# Designing a minibinder against a Nudix hydrolase domain

The target was a Nudix hydrolase domain-containing protein. The site ran along a helical stretch near the start of its chain, through the loop that follows, and onto neighboring strands.

Target sequence: MTENKNTDSLRGALTTLNFLNRLTSDVQLMLRRPARMQYAALCYRIRKKTKALEILMITSRDTGRWVIPKGWPMQGKRAHEVAEREAYEEAGVKGHVQKSTIGYYLYQKRMDHGLKISVKVQVHALEVDDLCKHFPEEGRRQLEWVDYKEAASRVAEPSLKDLILAFGERMAAPSAPMPKAAIG

The starting binder had 65 residues, arranged as two helices and a tail.

Starting sequence: NNHEGETDSEKFDRIYAELRKAFNVYLKERKKFEKNPTKKSLKRFLKALKEFLKRYRAFMRIMRH

A model of the two together, with the target as the first chain:
Amino acid sequence: MTENKNTDSLRGALTTLNFLNRLTSDVQLMLRRPARMQYAALCYRIRKKTKALEILMITSRDTGRWVIPKGWPMQGKRAHEVAEREAYEEAGVKGHVQKSTIGYYLYQKRMDHGLKISVKVQVHALEVDDLCKHFPEEGRRQLEWVDYKEAASRVAEPSLKDLILAFGERMAAPSAPMPKAAIG
Amino acid sequence: NNHEGETDSEKFDRIYAELRKAFNVYLKERKKFEKNPTKKSLKRFLKALKEFLKRYRAFMRIMRH
């Protein structure tokens, strides 16, 4: 009688604790990622002959829209290091990434069940030295060099348009102020 | 009424932050209870667990939609 009651109570407590442990682990894993921050590289080059500032544009694998290389935070990497890594992985880019941000933009990400959220993207300029022929995502995206005004026209996000235009105007006019973060 | 005029994006940020806060408190109070099980530590742990589960359900609701 008492032994059976204690055994049933212990079994109930162990079942409850196992459920809490599983839920705790799942939530801990979920919360290790920053909620809605990504890091991006605005990959550029300046053509010697024309002095044109060109931006490397890529297509999103999910939607086919024109974007810049971006990704989620990585353990042990600073923001500019993430931007540099994503530019290499997505576009084969090698170059010099600026440690300081040149601004931010917002884009809408569709979540399950129709919820749309704004993801904040911290942008770092990257002067491209080389494009690798072989890289992790080769062949999975369209890649194109365009002048900065064309780049701004191609992207869907108003705050990214503003950021690209401000960056391009600064680079074309050496005394121009550094672009402010474009958060829409 | 603190949430009047809140966008979907602001709603997500708020709910996520509330879950993170409640989860951290829950972890802390759970550890205290497991190390020193008393009537007081159990009460604090169960209060924190209740709040964590409330915020978890709210977050999962928006993730399903």

All structures and binding effects described here were computed, and none was measured. Each candidate carried one or more swaps in the template, meaning the best binder up to that point.

## The helical face around target Leu20

The first candidate changed Leu49 to Ile and Phe52 to Lys in the second helix, and Ile62 to Leu in the tail. Where these swaps were made, predicted affinity fell steeply. In the template, Leu49 rested on target Leu20 and Phe52 on target Leu23 and Val27, while Ile62 only grazed target Asp112. The candidate could not be placed reliably. A charged lysine against that hydrophobic surface was a plausible cause, though it was not tested alone.

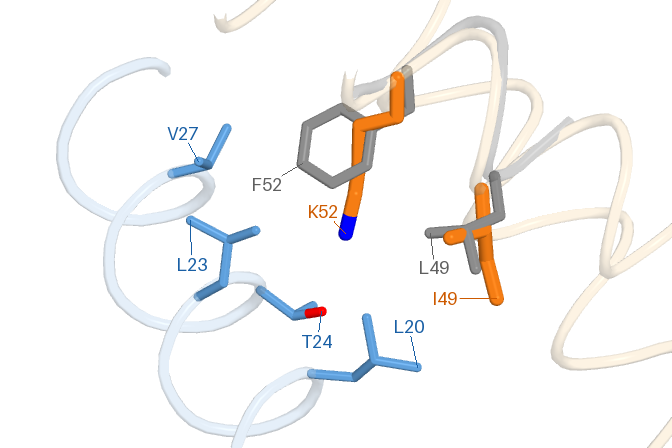
Phe52 to Lys and Leu49 to Ile, overlaid on the template's pose near target Leu20, Leu23 and Val27, with old side chains gray, new ones orange and target residues blue. These views use one predicted model apiece and draw its polar contacts as dashes; the text goes by what most predictions agree on, which may be fewer bonds.

When introduced together, Tyr26 to Phe in the first helix and Leu53 to Ala in the second severely impaired predicted binding. Tyr26 had packed against target Thr24 and hydrogen-bonded to it, and Leu53 had brushed target Leu23. Phenylalanine lacks the hydroxyl for that bond, and alanine may have left a gap between the binder's helices. With no trustworthy pose, the two effects could not be separated.

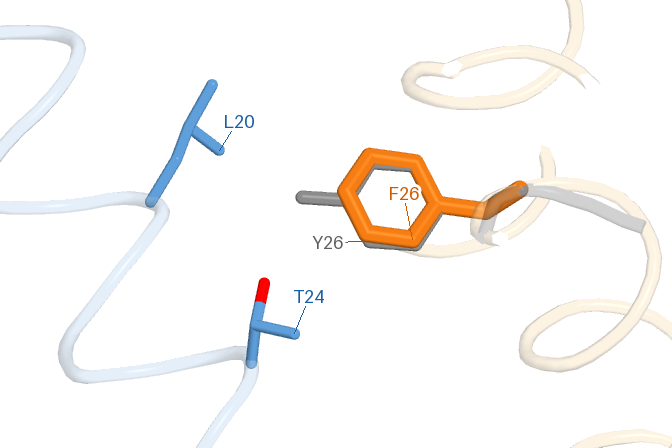
Tyr26 to Phe, overlaid on the template's pose beside target Leu20 and Thr24.

The predicted affinity conferred by Leu49 to Ile alone roughly equaled that of the template, which was retained. Isoleucine, equally hydrophobic, still lay against target Leu20, although binder Arg30 lost its hydrogen bond to target Thr24. This tolerance suggested that the first candidate's trouble involved its other swaps.

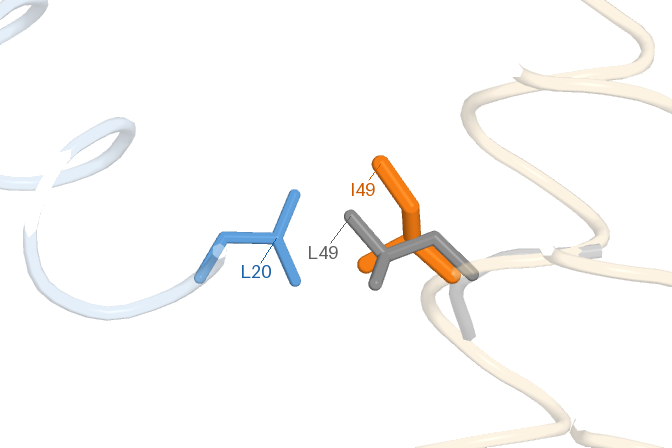
Leu49 to Ile beside target Leu20, with the template overlaid on the new pose.

## The target's Arg36 loop and neighboring strands

Under Arg64 to Phe, in the tail, predicted binding was essentially unaffected. The arginine had scarcely reached target Asp112. The binder moved, and the new ring settled against target Ser159 and Asp162, polar partners that offer an aromatic group little. The swap was not kept.

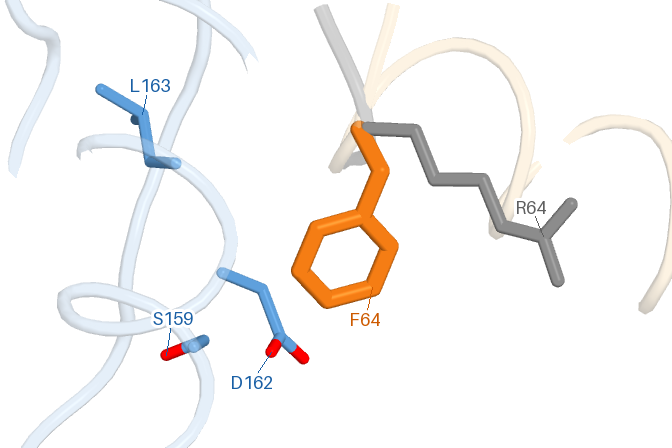
Arg64 to Phe near target Ser159, Asp162 and Leu163, with the template overlaid on the new pose.

Versus the template, a candidate with Tyr16 to Gly and Arg20 to Tyr, both in the first helix, was predicted to bind worse. Tyr16 had covered target Leu31 and Ala35 and hydrogen-bonded to the backbone of target Arg33. Arg20 had lain against target Leu31 and bonded to its backbone. No dependable pose emerged. Glycine removes the side chain and weakens helices, while tyrosine donates hydrogen bonds less flexibly than arginine, so either swap could have contributed.

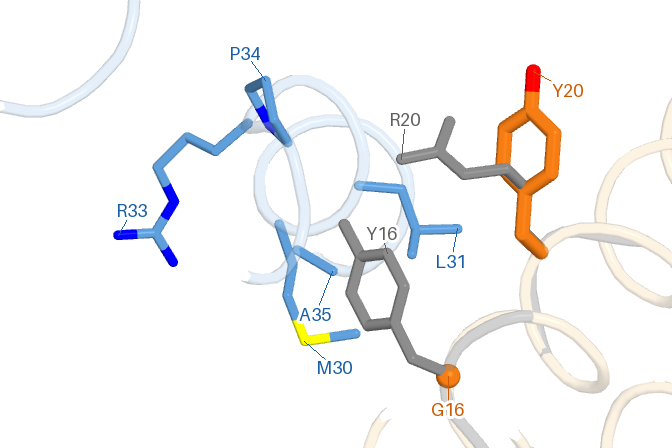
Tyr16 to Gly and Arg20 to Tyr, overlaid on the template's pose along target Met30, Leu31, Arg33 and Ala35.

With Ser9 to Asp, early in the first helix, the binder appeared in the model to hold the target more tightly. Serine had hydrogen-bonded to target Arg36. Aspartate formed a salt bridge with that arginine, packed against it and target Ser118, and hydrogen-bonded to the side chain and backbone of Ser118. Its carboxylate evidently suited a spot with a positive charge and nearby hydrogen-bond donors. This candidate became the template.

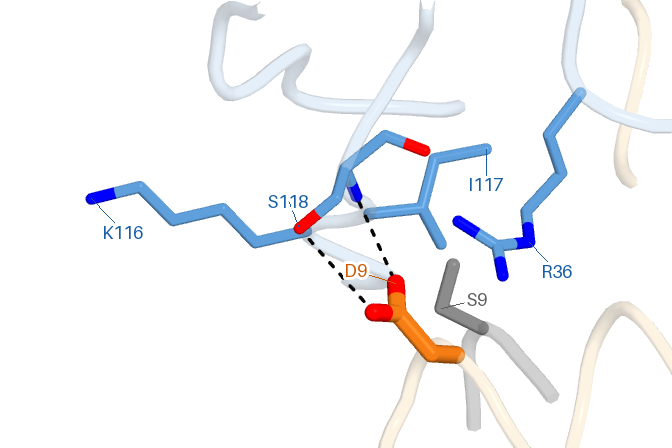
Ser9 to Asp among target Arg36, Lys116, Ile117 and Ser118.

Where Ile62 to Ala was made in the tail, predicted affinity slipped. Isoleucine had packed against target Leu115 in this template, whereas alanine found no lasting partner. The binder shifted, its Asp8 losing a hydrogen bond to the backbone of target Lys116 and its Phe12 leaving target Ile117. With the tail arranged this way, the larger side chain probably helped steady the binder against the strand.

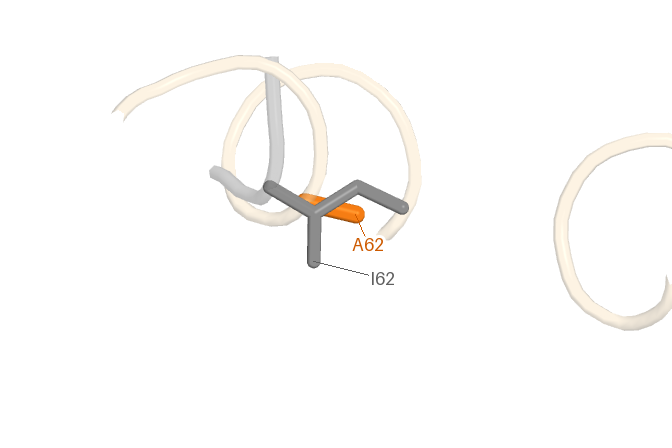
Ile62 to Ala, with the template overlaid on the new pose and no target residue close enough to draw.

When introduced into the first helix, Asp13 to Gln impaired predicted binding. Aspartate had formed a salt bridge with target Arg36, but neutral glutamine made no persistent contact. The pose moved and binder Asp9 lost hold of target Ser118, suggesting that the two aspartates anchored this end together.

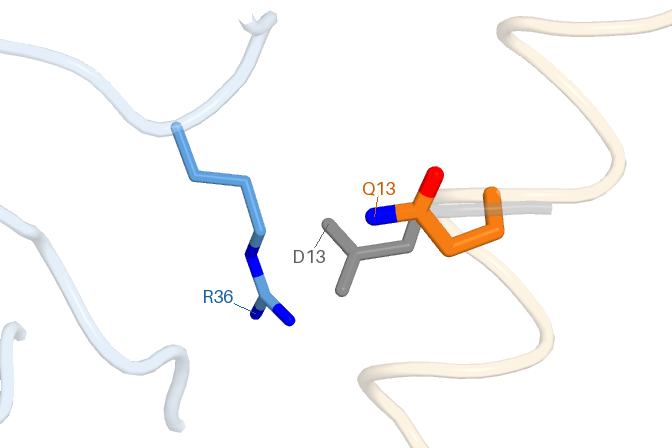
Asp13 to Gln beside target Arg36.

The predicted affinity conferred by Asp9 to Asn with Ile62 to Tyr trailed that of the template. Asparagine, similar in shape but uncharged, kept none of the contacts with target Arg36 and Ser118, and tyrosine did not replace the packing on target Leu115. The binder was displaced, and its Asp8 and Phe12 also lost contacts. Either swap could have been responsible.

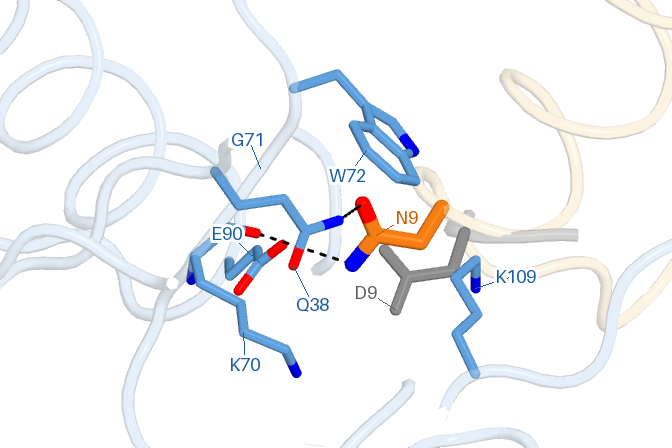
Asp9 to Asn near target Gln38, Lys70, Trp72 and Lys109, with the template overlaid on the new pose.

## The margins of the helical face

Under Leu27 to Ala, in the first helix, predicted binding was about the same, and the template stood. Leucine had only skimmed target Thr24 and Gln28, so little was lost when alanine no longer reached them. Elsewhere, binder Leu42 gained packing against target Ser9.

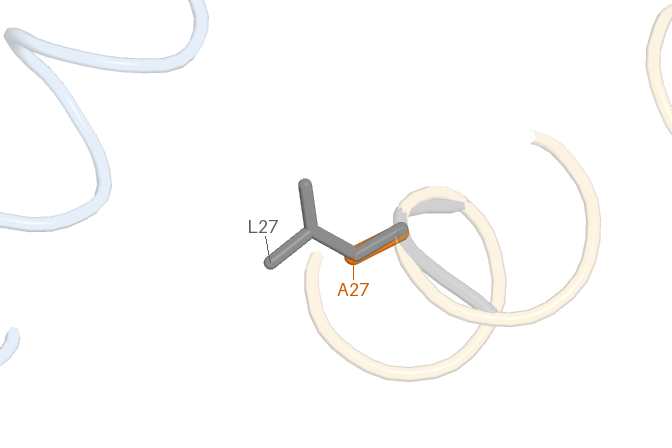
Leu27 to Ala, with the template overlaid on the new pose and no target residue within drawing range.

Versus the template, the candidate with Arg61 to Lys in the tail was predicted to bind about equally well. Arginine had lightly touched target Asp112 and His113. Lysine preserved the charge and packed against His113, while the backbones of binder Arg64 and target Asp112 gained a hydrogen bond. These additions brought no clear benefit, and the swap was dropped.

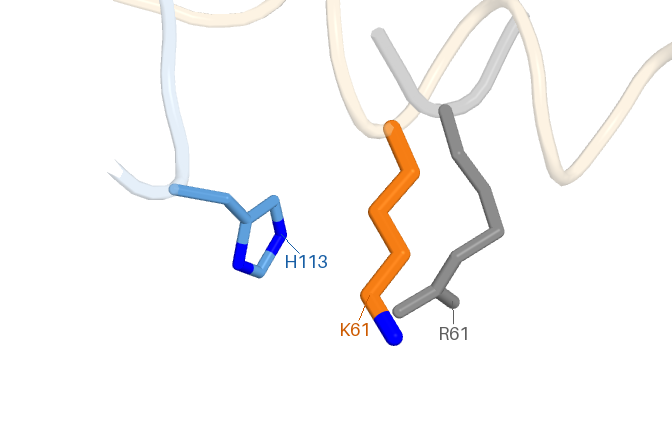
Arg61 to Lys beside target His113.

With Tyr16 to Arg in the first helix and Phe59 to Tyr in the tail, the binder appeared to bind more tightly in the prediction. Arg16 kept the packing on target Leu31 and Ala35 and the bond to the backbone of target Arg33, and added bonds to the backbones of target Met30 and Leu31. Arginine is well suited to capping the exposed carbonyls at a helix end. Tyr59 rested on target Met30 as phenylalanine had. The contacts pointed toward Arg16, but neither swap was tested alone, and both entered the template.

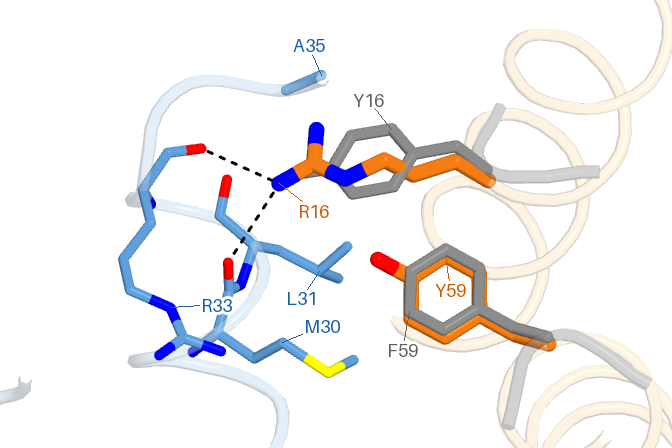
Tyr16 to Arg and Phe59 to Tyr around target Met30, Leu31, Arg33 and Ala35.

## The aromatic and acidic residues of the first helix

Where Tyr26 to Val was made, predicted affinity dropped sharply. Tyrosine had packed on target Leu20 and Thr24 and hydrogen-bonded to Thr24, whereas valine scarcely reached Leu20. Binder Phe52 lost target Leu23, and binder Tyr56 lost both Leu23 and Val27. New packing by binder Arg30 and Leu42 farther along the target helix did not compensate. Together with the earlier phenylalanine candidate, this suggested a need for tyrosine's reach and possibly its hydroxyl.

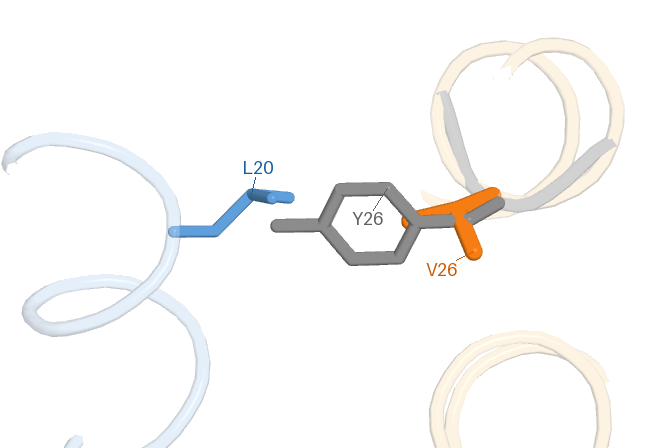
Tyr26 to Val beside target Leu20, with the template overlaid on the new pose.

When introduced into this binder, Phe12 to His greatly impaired predicted binding. Phenylalanine had lain against target Arg36 and Ile117, but the smaller, more polar histidine met target Trp72 in a shifted pose. Binder Asp8 lost its strand contacts. Binder Asp9 found target Gln38 and Lys109, yet also came close to the like charge of target Asp62. The hydrophobic ring had probably kept this end in register.

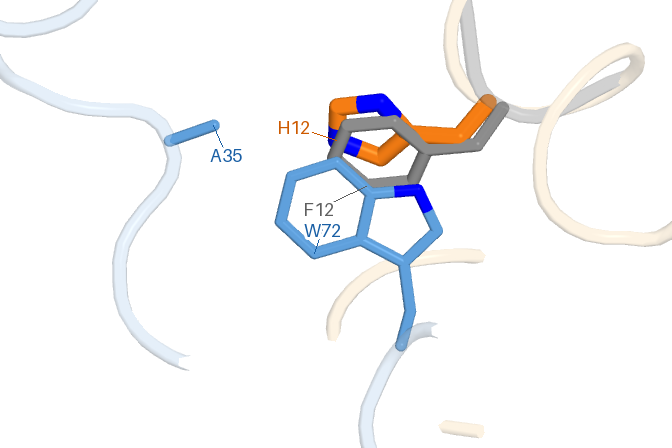
Phe12 to His near target Ala35 and Trp72, with the template overlaid on the new pose.

The predicted affinity conferred by Asp9 to Ile, Phe23 to Tyr and Leu27 to Ala fell far below that of the template. The candidate had no reliable pose. Isoleucine could not reproduce the polar bonds to target Arg36 and Ser118, and tyrosine added a hydroxyl where Phe23 had nestled among target Thr24, Val27, Gln28 and Leu31. Since Ala27 had been tolerated alone in an earlier template, the other swaps were the likelier causes.

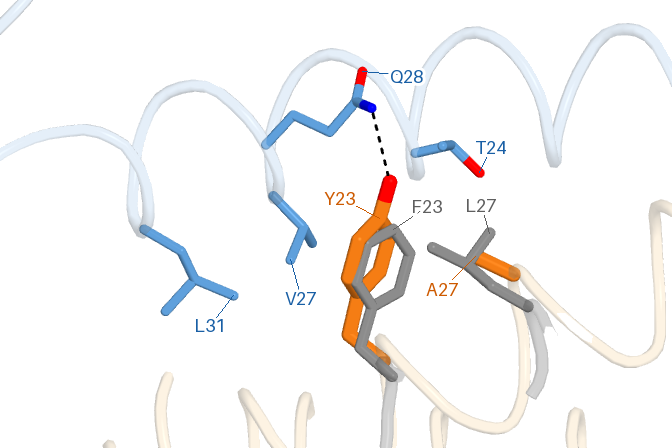
Phe23 to Tyr and Leu27 to Ala near target Thr24, Val27, Gln28 and Leu31.

Under Asp9 to Glu, Asp13 to Ser and Phe23 to Tyr, predicted binding was worse. Glu9 retained the salt bridge to target Arg36 and the bonds to target Ser118, and also touched target Ile117. Tyr23 kept the ring's packing and bonded to the backbone of target Thr24. Ser13, however, offered target Arg36 only a hydrogen bond in place of a salt bridge. That lost charge echoed the glutamine result, although no swap here was isolated.

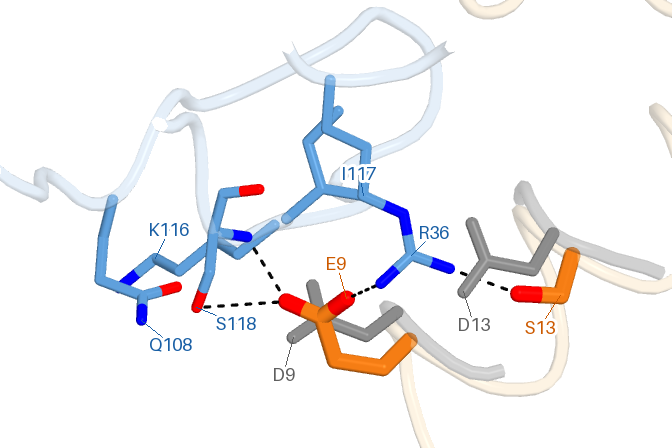
Asp9 to Glu and Asp13 to Ser among target Arg36, Lys116, Ile117 and Ser118.

## The second helix and tail near target Met111

Versus the template, the candidate with Ala58 to Leu, at the end of the second helix, was predicted to bind better and was adopted. Neither side chain touched the target consistently, so direct contact did not explain the gain. Binder Ile62 newly packed on target Met111, and the backbone of binder His65 bonded to target Lys109, hinting that leucine had repositioned the tail.

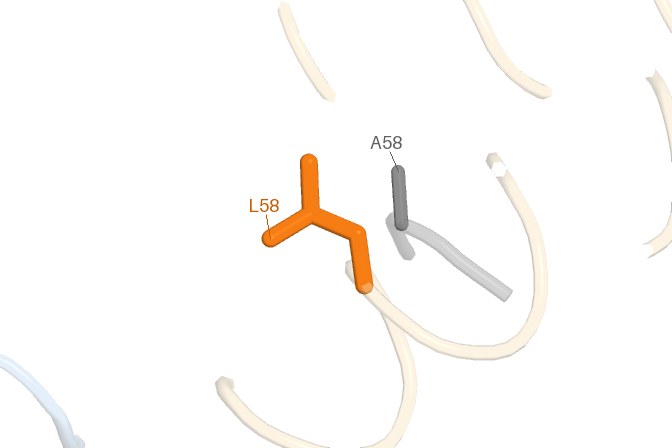
Ala58 to Leu, with no target residue near enough to show.

With Arg44 to Lys in the second helix, and Met60 to Pro and Ile62 to Ala in the tail, the modelled binder appeared to grip more tightly, and all three swaps were kept. Position 44 made no lasting target contact before or after. Met60 had grazed target Met30, whereas Pro60 packed on target Met111. Ala62 kept Met111 but gave up target Leu115. Binder Pro37, Met63 and Arg64 gained packing on target Leu10, Met111 and Met30, respectively, while binder His65 lost its earlier contacts. Ala62 alone had been unfavorable in an earlier template, so its effect probably depended on the tail's shape, which proline may have altered.

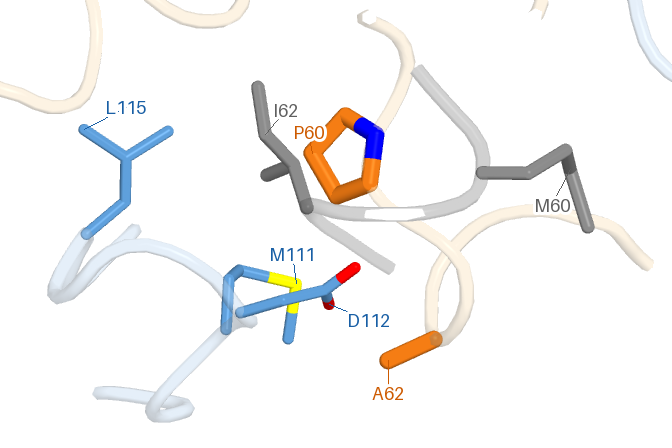
Met60 to Pro and Ile62 to Ala near target Met111, Asp112 and Leu115, with the template overlaid on the new pose.

## What the target wants from a binder

That last candidate was the best overall, with a confidently modelled interface and far better predicted binding than the start. It carried Ser9 to Asp, Tyr16 to Arg, Arg44 to Lys, Ala58 to Leu, Phe59 to Tyr, Met60 to Pro and Ile62 to Ala.

Final sequence: NNHEGETDDEKFDRIRAELRKAFNVYLKERKKFEKNPTKKSLKKFLKALKEFLKRYRLYPRAMRH

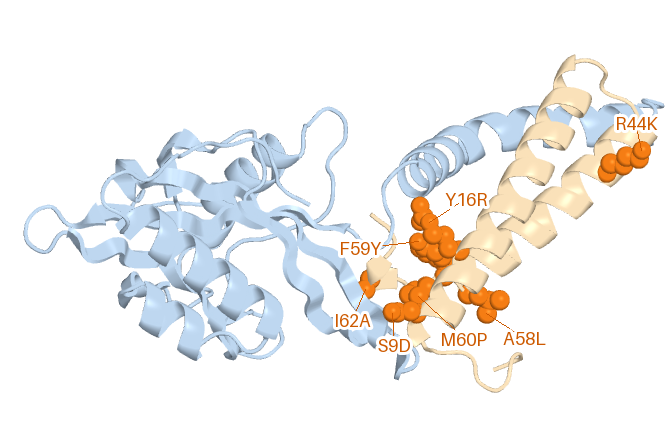
The final complex, with the target pale blue, the binder pale orange and side chains that differ from the start as orange spheres.

The predictions favored aspartates at binder positions 9 and 13, facing target Arg36, with phenylalanine at 12 against target Ile117. At the end of the target helix, they favored arginines at 16 and 20 to bond with its backbone. Along that helix, the best design used Tyr26 against target Thr24, and Phe23, Phe52 and Tyr56 over the hydrophobic surface of target Leu23, Val27 and Leu31, though those three rings were never varied singly. Leucine or isoleucine served at 49, and positions 27, 61 and 64 tolerated the swaps tried. The predictions also favored Leu58 and a tail packed against target Met111 and Met30, with the preference at 62 depending on its neighbors.

The predictions argued against removing negative charge near target Arg36, shrinking binder Tyr26 or making binder position 12 polar. Less certainly, because the swaps came in combination, they also disfavored glycine at 16, tyrosine at 20 or 23, and lysine at 52 on the hydrophobic face.